Design review: a minibinder against Host attachment protein

The target is Host attachment protein from Myxococcota; the chain used may be a single domain of it.
Target sequence: MEDYMSTLVTVAQRAKARFFRLEGRSEPLEEIQDLVHPAARLHEGDLVTDSPGREHERMGPQSRAMRPERSAKEHEAETFAKEVADALAKLRQEKGVHRVVLVAEPGFLGLLRQKLDPPTAKLVDGELDKELTDLDADALKERLRDIL
Starting binder, 81 residues: QLIALSPEARRIYDQLRERAETHRRLLRIARRARREGSDIRLNEAALDERFERDLDWFARRFAATGSLSPREIAALIRAVQ

Predicted starting complex, target first:
Amino acid sequence: MEDYMSTLVTVAQRAKARFFRLEGRSEPLEEIQDLVHPAARLHEGDLVTDSPGREHERMGPQSRAMRPERSAKEHEAETFAKEVADALAKLRQEKGVHRVVLVAEPGFLGLLRQKLDPPTAKLVDGELDKELTDLDADALKERLRDIL
Amino acid sequence: QLIALSPEARRIYDQLRERAETHRRLLRIARRARREGSDIRLNEAALDERFERDLDWFARRFAATGSLSPREIAALIRAVQ
Repeated sequence: MEDYMSTLVTVAQRAKARFFRLEGRSEPLEEIQDLVHPAARLHEGDLVTDSPGREHERMGPQSRAMRPERSAKEHEAETFAKEVADALAKLRQEKGVHRVVLVAEPGFLGLLRQKLDPPTAKLVDGELDKELTDLDADALKERLRDIL
Repeated sequence: QLIALSPEARRIYDQLRERAETHRRLLRIARRARREGSDIRLNEAALDERFERDLDWFARRFAATGSLSPREIAALIRAVQ
């Protein structure tokens, strides 16, 4: 807790999240963790072919009234957003953090904000609606200079 | 009127000034982005709240030097705002 001055930067999209720490504006942006969504990295369509669950198209007269309004893809994105938010909260607690910056593709950024716990959400002061998960740390720091 | 700074307090003050300059810069960028439209969203209220937390943290660091009175610390904090 001696260095309350850290900035956490989260760079994310629906299948991948990278976490960085910046100790001072002249210091290098340091990558400290990544997350990869398991379902997004598996070969789609070659695992389970038949599910007798509630995902069936139309099986009876009342099935429409009980169907979820969201696609399975949206549900998985929300699940991953929760995992990213939980990891960010843990990183915040492990070291003194004075601000959080969120960088993510537009749809995913909204989900991530919704999943943040209140102490972490309170520290967010900057956001960028861009998918930048493939930039190296130096390029990322330069790209984010107006937000850091 | 004049505040004598030990070398330790001088280093703390220089850090405080850099943080205040960064805060002012980010506010200018936030305001420009709001006027002109931008992918960048800087939350001005959150930036202000962060700066208040920073000022409180620096006040505690100045106090820890043992070389500054509360009144002198307050004056240094005011000077960067």
Every structure and every binding outcome below was computed, and none was measured.

1. Trial 1 combined R41->Y/L47->V in the binder. R41, on the first strand, paired with the target's E127 through a backbone-to-backbone H-bond and a salt bridge. L47, on the second helix, packed against the target's D125. Predicted affinity was lower, so the starting design remained the current lead. Y41 kept the backbone pairing and leaned on E127, and V47 still touched D125. A likely reason is the lost salt bridge, since tyrosine is uncharged, though the smaller valine may have contributed.

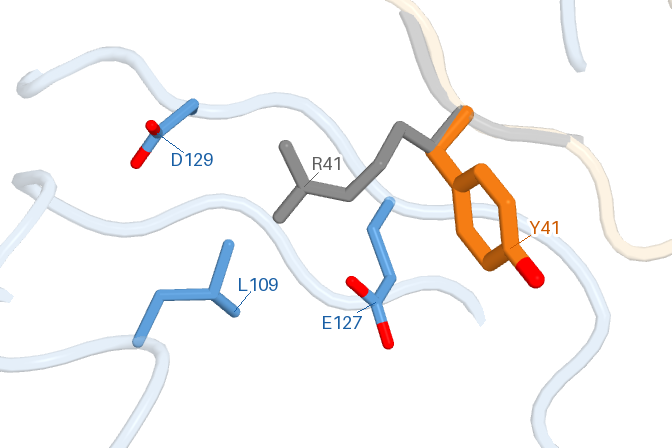
Trial 1, R41->Y, with the old side chain in gray, the new one in orange and the target's L109, E127 and D129 in blue. These views use one predicted model apiece and draw its polar contacts as dashes; the description keeps to bonds found in a majority of the models.

2. Trial 2 paired the same R41->Y with W57->Y, again on the starting design. W57, on the second helix, lay against the target's Y4 and M5. Computed binding was about level, and the lead did not change. Y41 again lost the salt bridge to E127 but kept the backbone pairing. Y57 stayed in contact with Y4 and reached E2 instead of M5. One aromatic ring replaced another here, which probably preserved much of that contact.

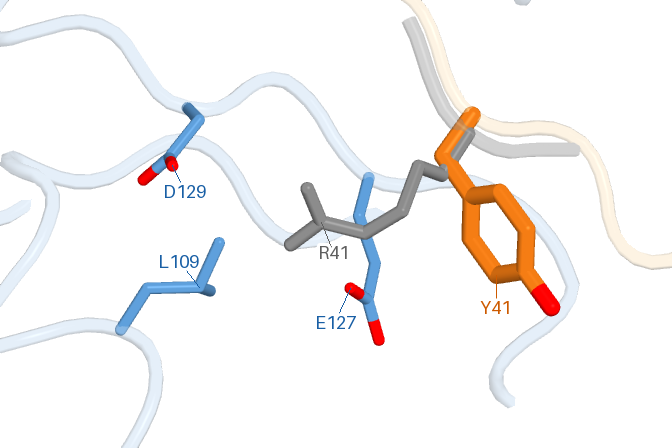
Trial 2, R41->Y, beside the target's L109, E127 and D129.

3. Trial 3 brought I29->N/N43->H. I29, on the first helix, packed against the target's D146. N43, on the first strand, shared a backbone-to-backbone H-bond with D125. The new design was predicted to bind more tightly and became the current lead. N29's side chain formed an H-bond to the backbone of D146. H43 kept the strand pairing and added an H-bond to E127. Both new side chains are polar and probably suit this acidic stretch better, but the trial cannot divide the credit between them.

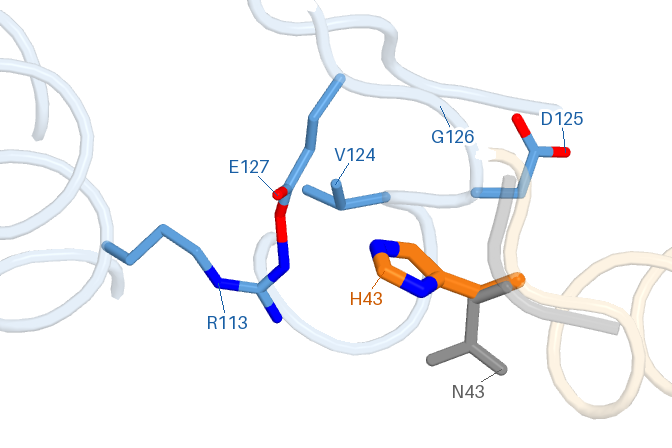
Trial 3, N43->H, with the target's R113, V124, D125, G126 and E127.

4. Trial 4 made the changes L47->N/R60->E on the new lead. L47 still packed against the target's D125, while R60, further along the second helix, had no steady contact with the target. The pair was predicted to weaken binding and was not kept. N47 made only slight contact with D125, E60 touched nothing, and R19 lost its H-bond to the target's H98. Asparagine is smaller and more polar than leucine, which may explain the thinner contact.

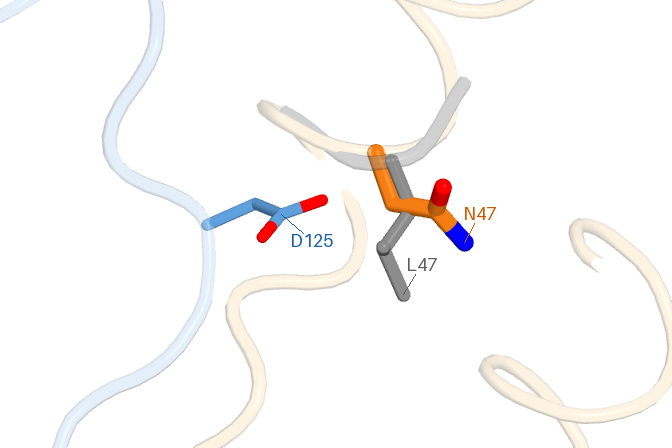
Trial 4, L47->N, next to the target's D125.

5. Trial 5 was R25->W/D39->Q. The binder's R25, on the first helix, formed an H-bond to the backbone of the target's L148, although it also sat near the target's own R25. D39, in the loop before the strand, held a salt bridge with R143. Predicted affinity fell, and the lead stayed as it was. W25 lay against the target's R25 and D146 without that H-bond, and Q39 had only light contacts. Glutamine carries no charge, so it could not replace the salt bridge.

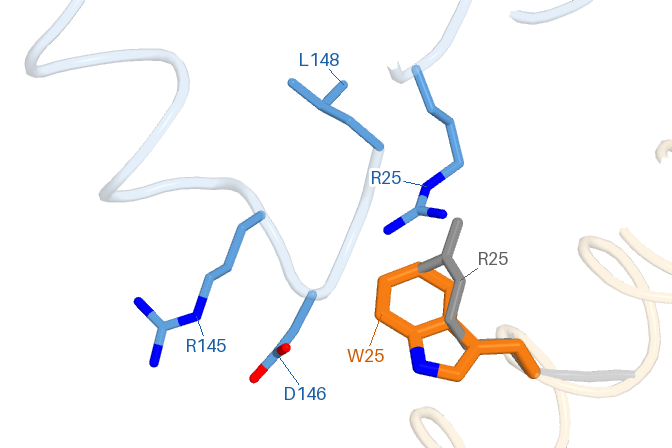
Trial 5, R25->W, with the target's R25, R145, D146 and L148.

6. Trial 6 took R25->N together with R50->F. R25 was as in the previous trial. R50, on the second helix, packed on the target's H98 and R99 and formed a salt bridge with D125, despite the like charge of R99. Computed binding went down by a large margin, and the pair was dropped. The model could not place this variant reliably, so its contacts cannot be read. Both changes removed a positive charge, but which one did the harm is unknown.

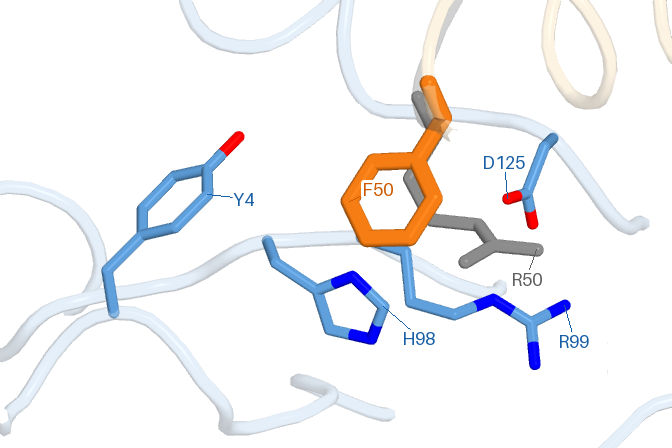
Trial 6, R50->F, laid onto the earlier design's pose near the target's Y4, H98, R99 and D125.

7. Trial 7 joined R41->H with R53->Q. By now R41 bridged both E127 and D129 of the target, and R53, on the second helix, formed an H-bond to the backbone of H98. The variant was predicted to bind more weakly, leaving the lead in place. H41 kept the backbone pairing and some packing on E127 but neither salt bridge, and Q53 had no steady contact. Losing charged and polar contacts at two places probably accounts for the drop.

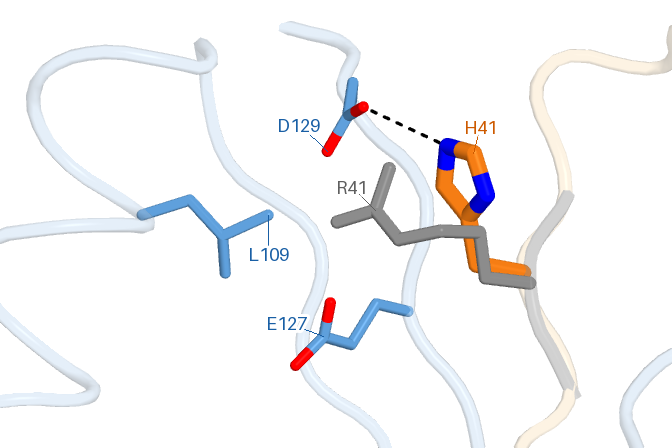
Trial 7, R41->H, with the target's L109, E127 and D129.

8. Trial 8 carried N29->K/D39->M. N29 formed its H-bond to the backbone of D146, and D39 its salt bridge with R143. Predicted affinity was far lower, and the lead was unchanged. K29 exchanged the H-bond for a salt bridge with D146, while M39 only packed against D129. R19's H-bond to H98 and R50's salt bridge with D125 also disappeared. Uncharged methionine probably suits the basic K130 and R143 poorly, but the two changes cannot be separated.

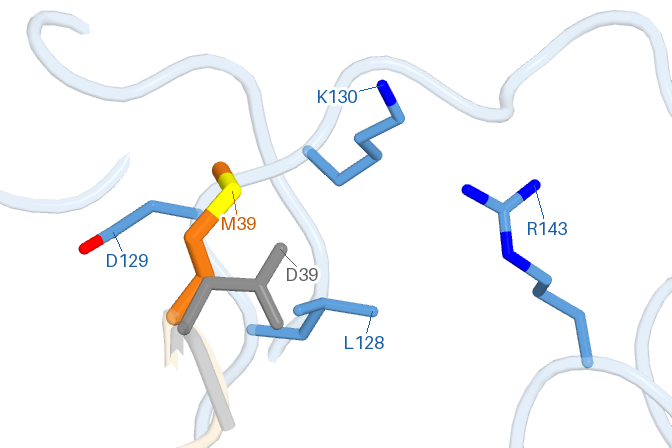
Trial 8, D39->M, with the target's L128, D129, K130 and R143.

9. Trial 9 consisted of L42->I/L47->D. L42, on the first strand, packed against the target's I147, and L47 against D125. Binding was predicted to weaken greatly, so neither change was carried forward. I42 lost its hold on I147 and only grazed D125 and D146. D47 faced D125 with the same negative charge, and the neighboring A46 lost its contact there. Repulsion between the two acids is a likely contributor.

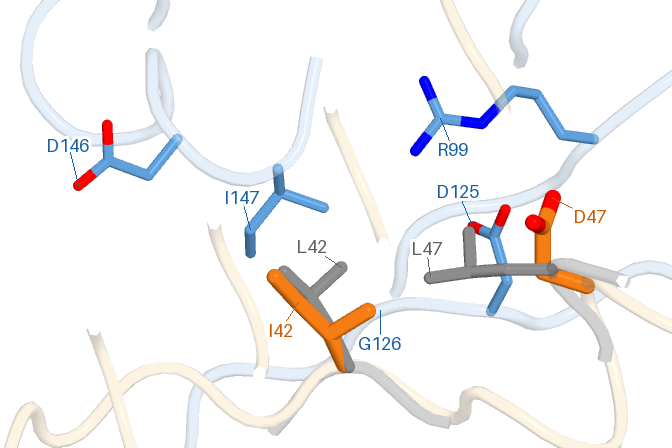
Trial 9, L42->I and L47->D, with the target's R99, D125, G126, D146 and I147.

10. Trial 10 replaced two arginines of the second helix, R50->S/R53->I. R50 touched H98 and R99 and bridged to D125; R53 had its H-bond to the backbone of H98. Predicted affinity was essentially unchanged, and the lead was kept. S50 formed an H-bond to the backbone of H98, while I53 touched nothing steadily. Elsewhere, the binder's E49 gained a salt bridge with K122 and D54 packed on H98, which may have offset the losses.

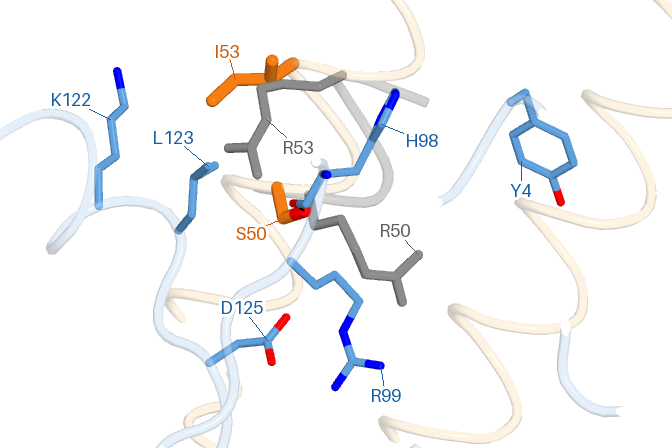
Trial 10, R50->S and R53->I, with the target's Y4, H98, R99, K122, L123 and D125.

11. Trial 11 put R41->E alongside W57->Y. R41 bridged E127 and D129, and W57 covered the target's E2, Y4 and M5. Computed binding went down, and the lead stood. E41 retained the backbone pairing but set a negative side chain beside E127, while Y57 touched only Y4. Like charges at position 41 are the probable problem, though the reduced aromatic contact may also matter.

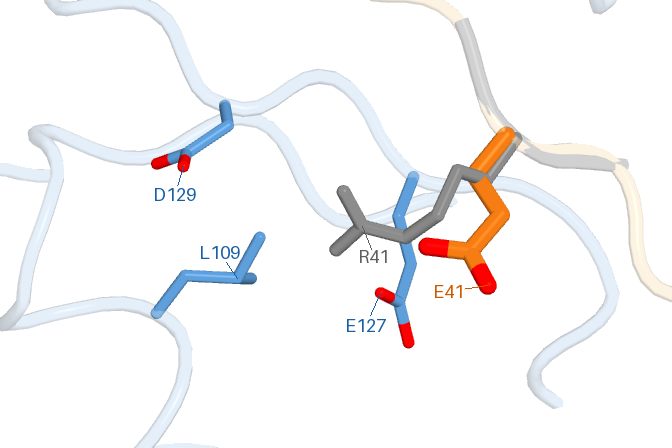
Trial 11, R41->E, beside the target's L109, E127 and D129.

12. Trial 12 tested N29->R/R41->Y. N29 was bonded to the backbone of D146, and R41 bridged E127 and D129. The pair was predicted to bind more weakly than the lead, which remained in place. R29 formed a salt bridge with D146 in place of the H-bond, and Y41 kept only its backbone pairing and packing on E127. The charge gained at position 29 apparently did not make up for what was lost across the two sites.

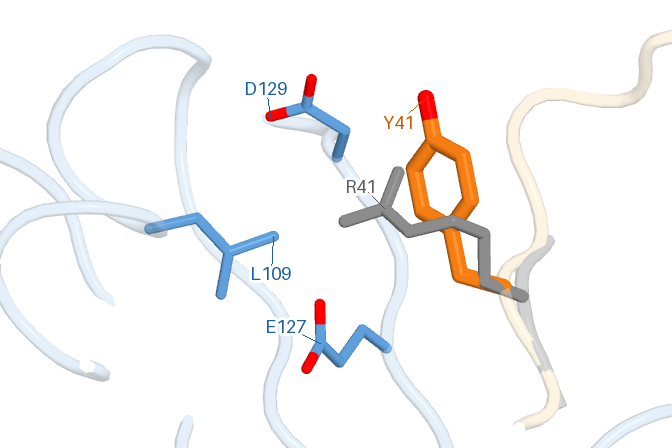
Trial 12, R41->Y, with the target's L109, E127 and D129.

13. Trial 13 introduced L26->E/R60->I. L26, on the first helix, packed against the target's I147, and R60 had no steady contact. The variant was predicted to bind far more weakly and was set aside. No reliable placement came out of the model, so there are no contacts to interpret. A charged glutamate is a poor match for a greasy isoleucine, which is a plausible cause, but R60->I cannot be cleared.

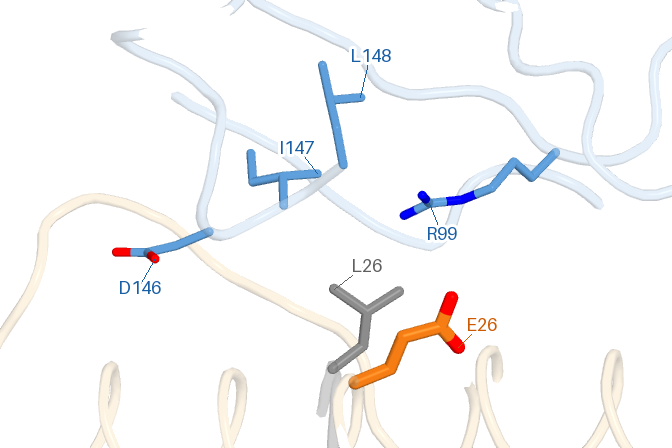
Trial 13, L26->E, with the target's R99, D146, I147 and L148.

14. Trial 14 was the pair L47->R/R53->I. L47 rested against D125, and R53 was bonded to the backbone of H98. Predicted affinity dropped steeply, and the lead held. Again the placement was unreliable. An arginine might have been expected to welcome the acidic D125, so charge alone does not explain the result; the loss of leucine's compact, nonpolar side chain may.

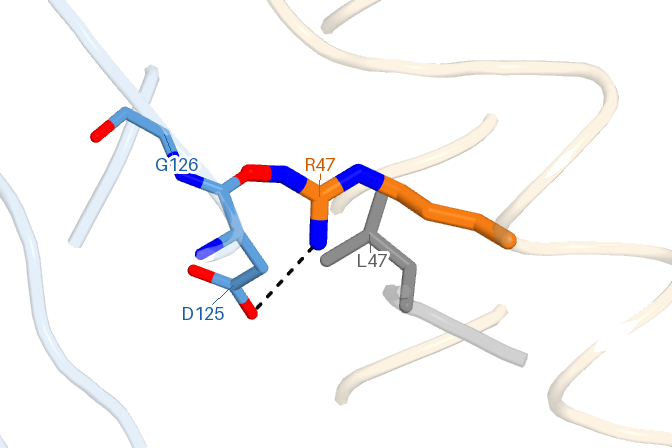
Trial 14, L47->R, with the target's D125 and G126.

15. Trial 15 had N29->K again, now with R60->I. N29 kept its H-bond to the backbone of D146, and R60 touched nothing. The result was a large predicted loss of affinity, and the lead was retained. K29 formed a salt bridge with D146, I60 remained without contact, and D39 gained a salt bridge with K130. These contacts do not explain so large a drop; the missing H-bond at position 29 is one possible part of it.

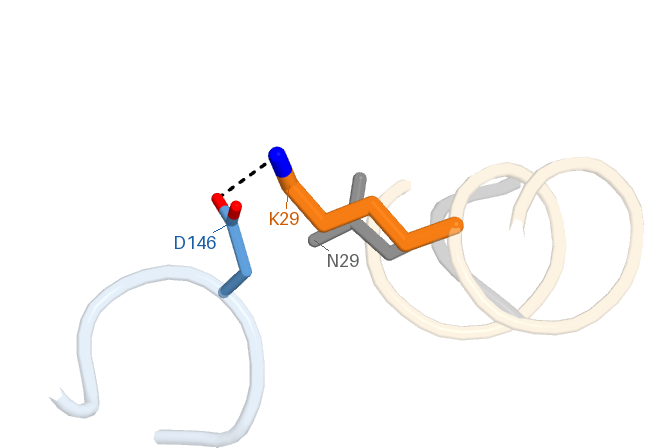
Trial 15, N29->K, next to the target's D146.

16. Trial 16 changed R32->W/D54->N. R32, on the first helix, lightly touched D146, and D54, on the second, lightly touched Y4 and H98. The changes were predicted to weaken binding and went no further. W32 had no steady contact, N54 moved onto M5, and R19 lost its H-bond to H98. Tryptophan has no positive charge to offer D146, which may be part of the reason.

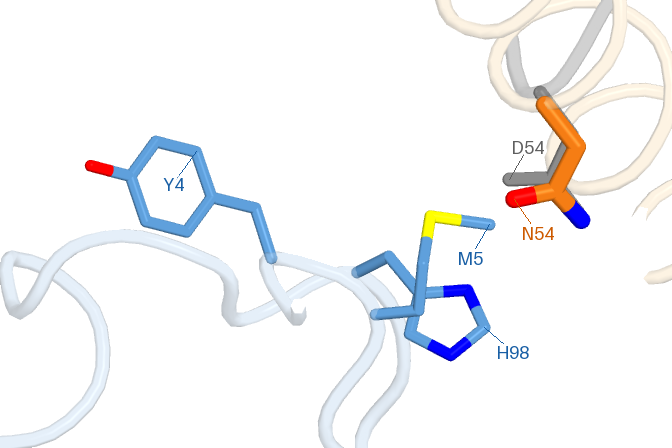
Trial 16, D54->N, with the target's Y4, M5 and H98.

17. Trial 17 altered two first-helix positions without steady target contacts, Q15->N/A33->L. Predicted affinity was higher, and this design became the current lead. N15 lightly touched D3, and L33 lightly touched D146 and I147. D39 gained a salt bridge with K130, and I40 packed on L128. Leucine's larger nonpolar side chain may help near I147, but the direct new contacts were slight and the credit is shared.

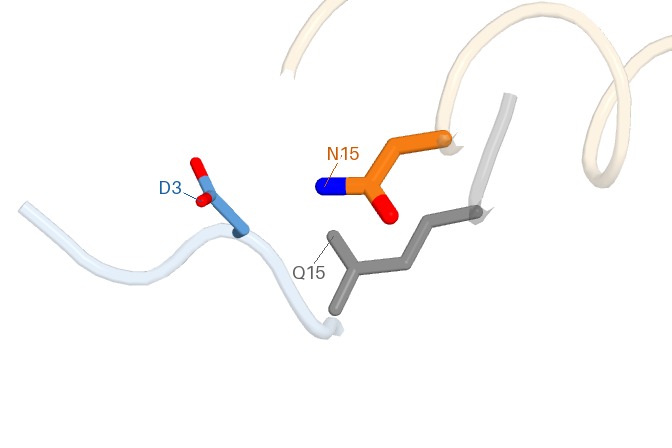
Trial 17, Q15->N, next to the target's D3.

18. Trial 18 applied L33->G/R50->Q to that lead. L33 had its light contacts with D146 and I147, and R50 its packing on H98 and R99 and its salt bridge with D125. Computed binding went down, and the lead was not replaced. G33 touched nothing, while Q50 formed H-bonds to both the side chain and the backbone of H98. Glycine has no side chain with which to reach I147, a likely cost, though the loss of the D125 bridge may also count.

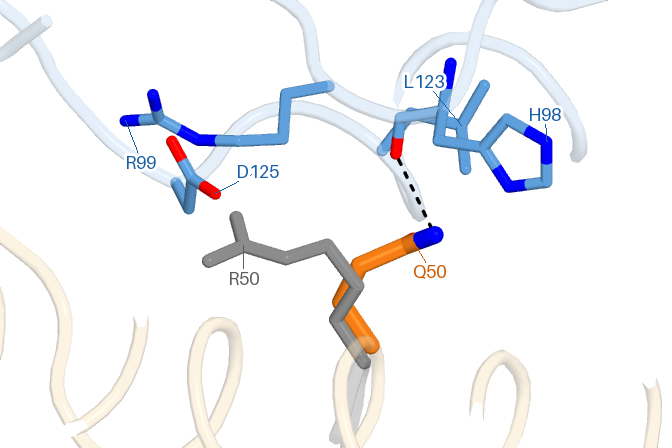
Trial 18, R50->Q, with the target's H98, R99, L123 and D125.

19. Trial 19 set I12->Y/R50->N on the same lead. I12, near the start of the first helix, had no steady contact, and R50 was as before. The pair was predicted to strengthen binding and was carried forward. Y12 formed an H-bond to D3. N50 formed H-bonds to D125 and to the backbone of H98 and L123, and R53 reached the backbone of K122. The added polar contacts at both sites are a plausible reason, with no way to split the gain.

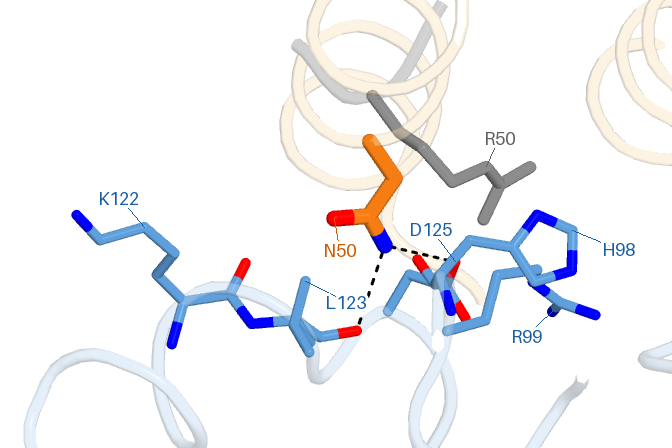
Trial 19, R50->N, with the target's H98, R99, K122, L123 and D125.

The design from trial 19 was the overall best, with predicted affinity far higher than that of the starting design.
Final binder: QLIALSPEARRYYDNLRERAETHRRLLRNARRLRREGSDIRLHEAALDENFERDLDWFARRFAATGSLSPREIAALIRAVQ

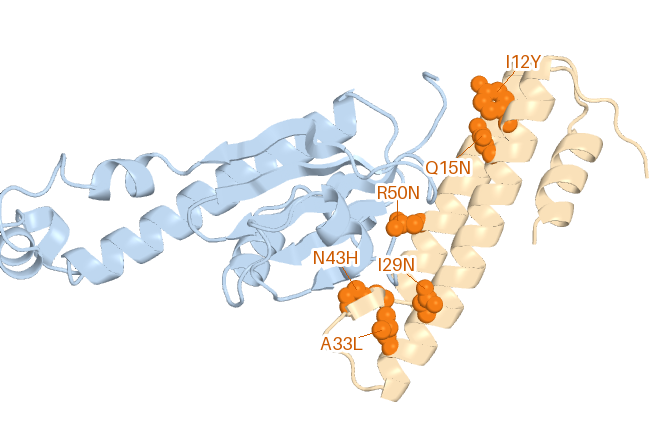
The whole final complex, with the target in pale blue, the binder in pale orange and the side chains that differ from the start as orange spheres.

What this target wants from a binder, as far as the predictions go, is a polar frame around a few nonpolar contacts. Every change came in a pair, so each lesson is provisional.

On the first strand, the predictions favor arginine at position 41, facing E127 and D129. Tyrosine, histidine and glutamate never improved on it, though tyrosine once came out level. Histidine at 43 was part of a gain. Leucine at 42 is worth keeping against I147.

On the first helix, asparagine at 29 suits the backbone of D146 better than lysine or arginine, whose salt bridges came with predicted losses. Leucine at 26 and 33 fits the nonpolar side of I147, and R25 is best left in place. Tyrosine at 12 offers a polar contact to D3.

On the second helix, position 47 favors leucine: valine, asparagine, aspartate and arginine all appeared in weaker designs. At position 50, asparagine did best, serine was neutral in its pair, and glutamine and phenylalanine accompanied losses. An aromatic residue belongs at 57, with tryptophan the safer choice near Y4 and M5.

In the loop, aspartate at 39 answers the basic K130 and R143, and neither glutamine nor methionine replaced it well. The main things to avoid are acidic side chains facing D125 or E127, and the assumption that a new salt bridge will repay a lost H-bond or a lost nonpolar contact.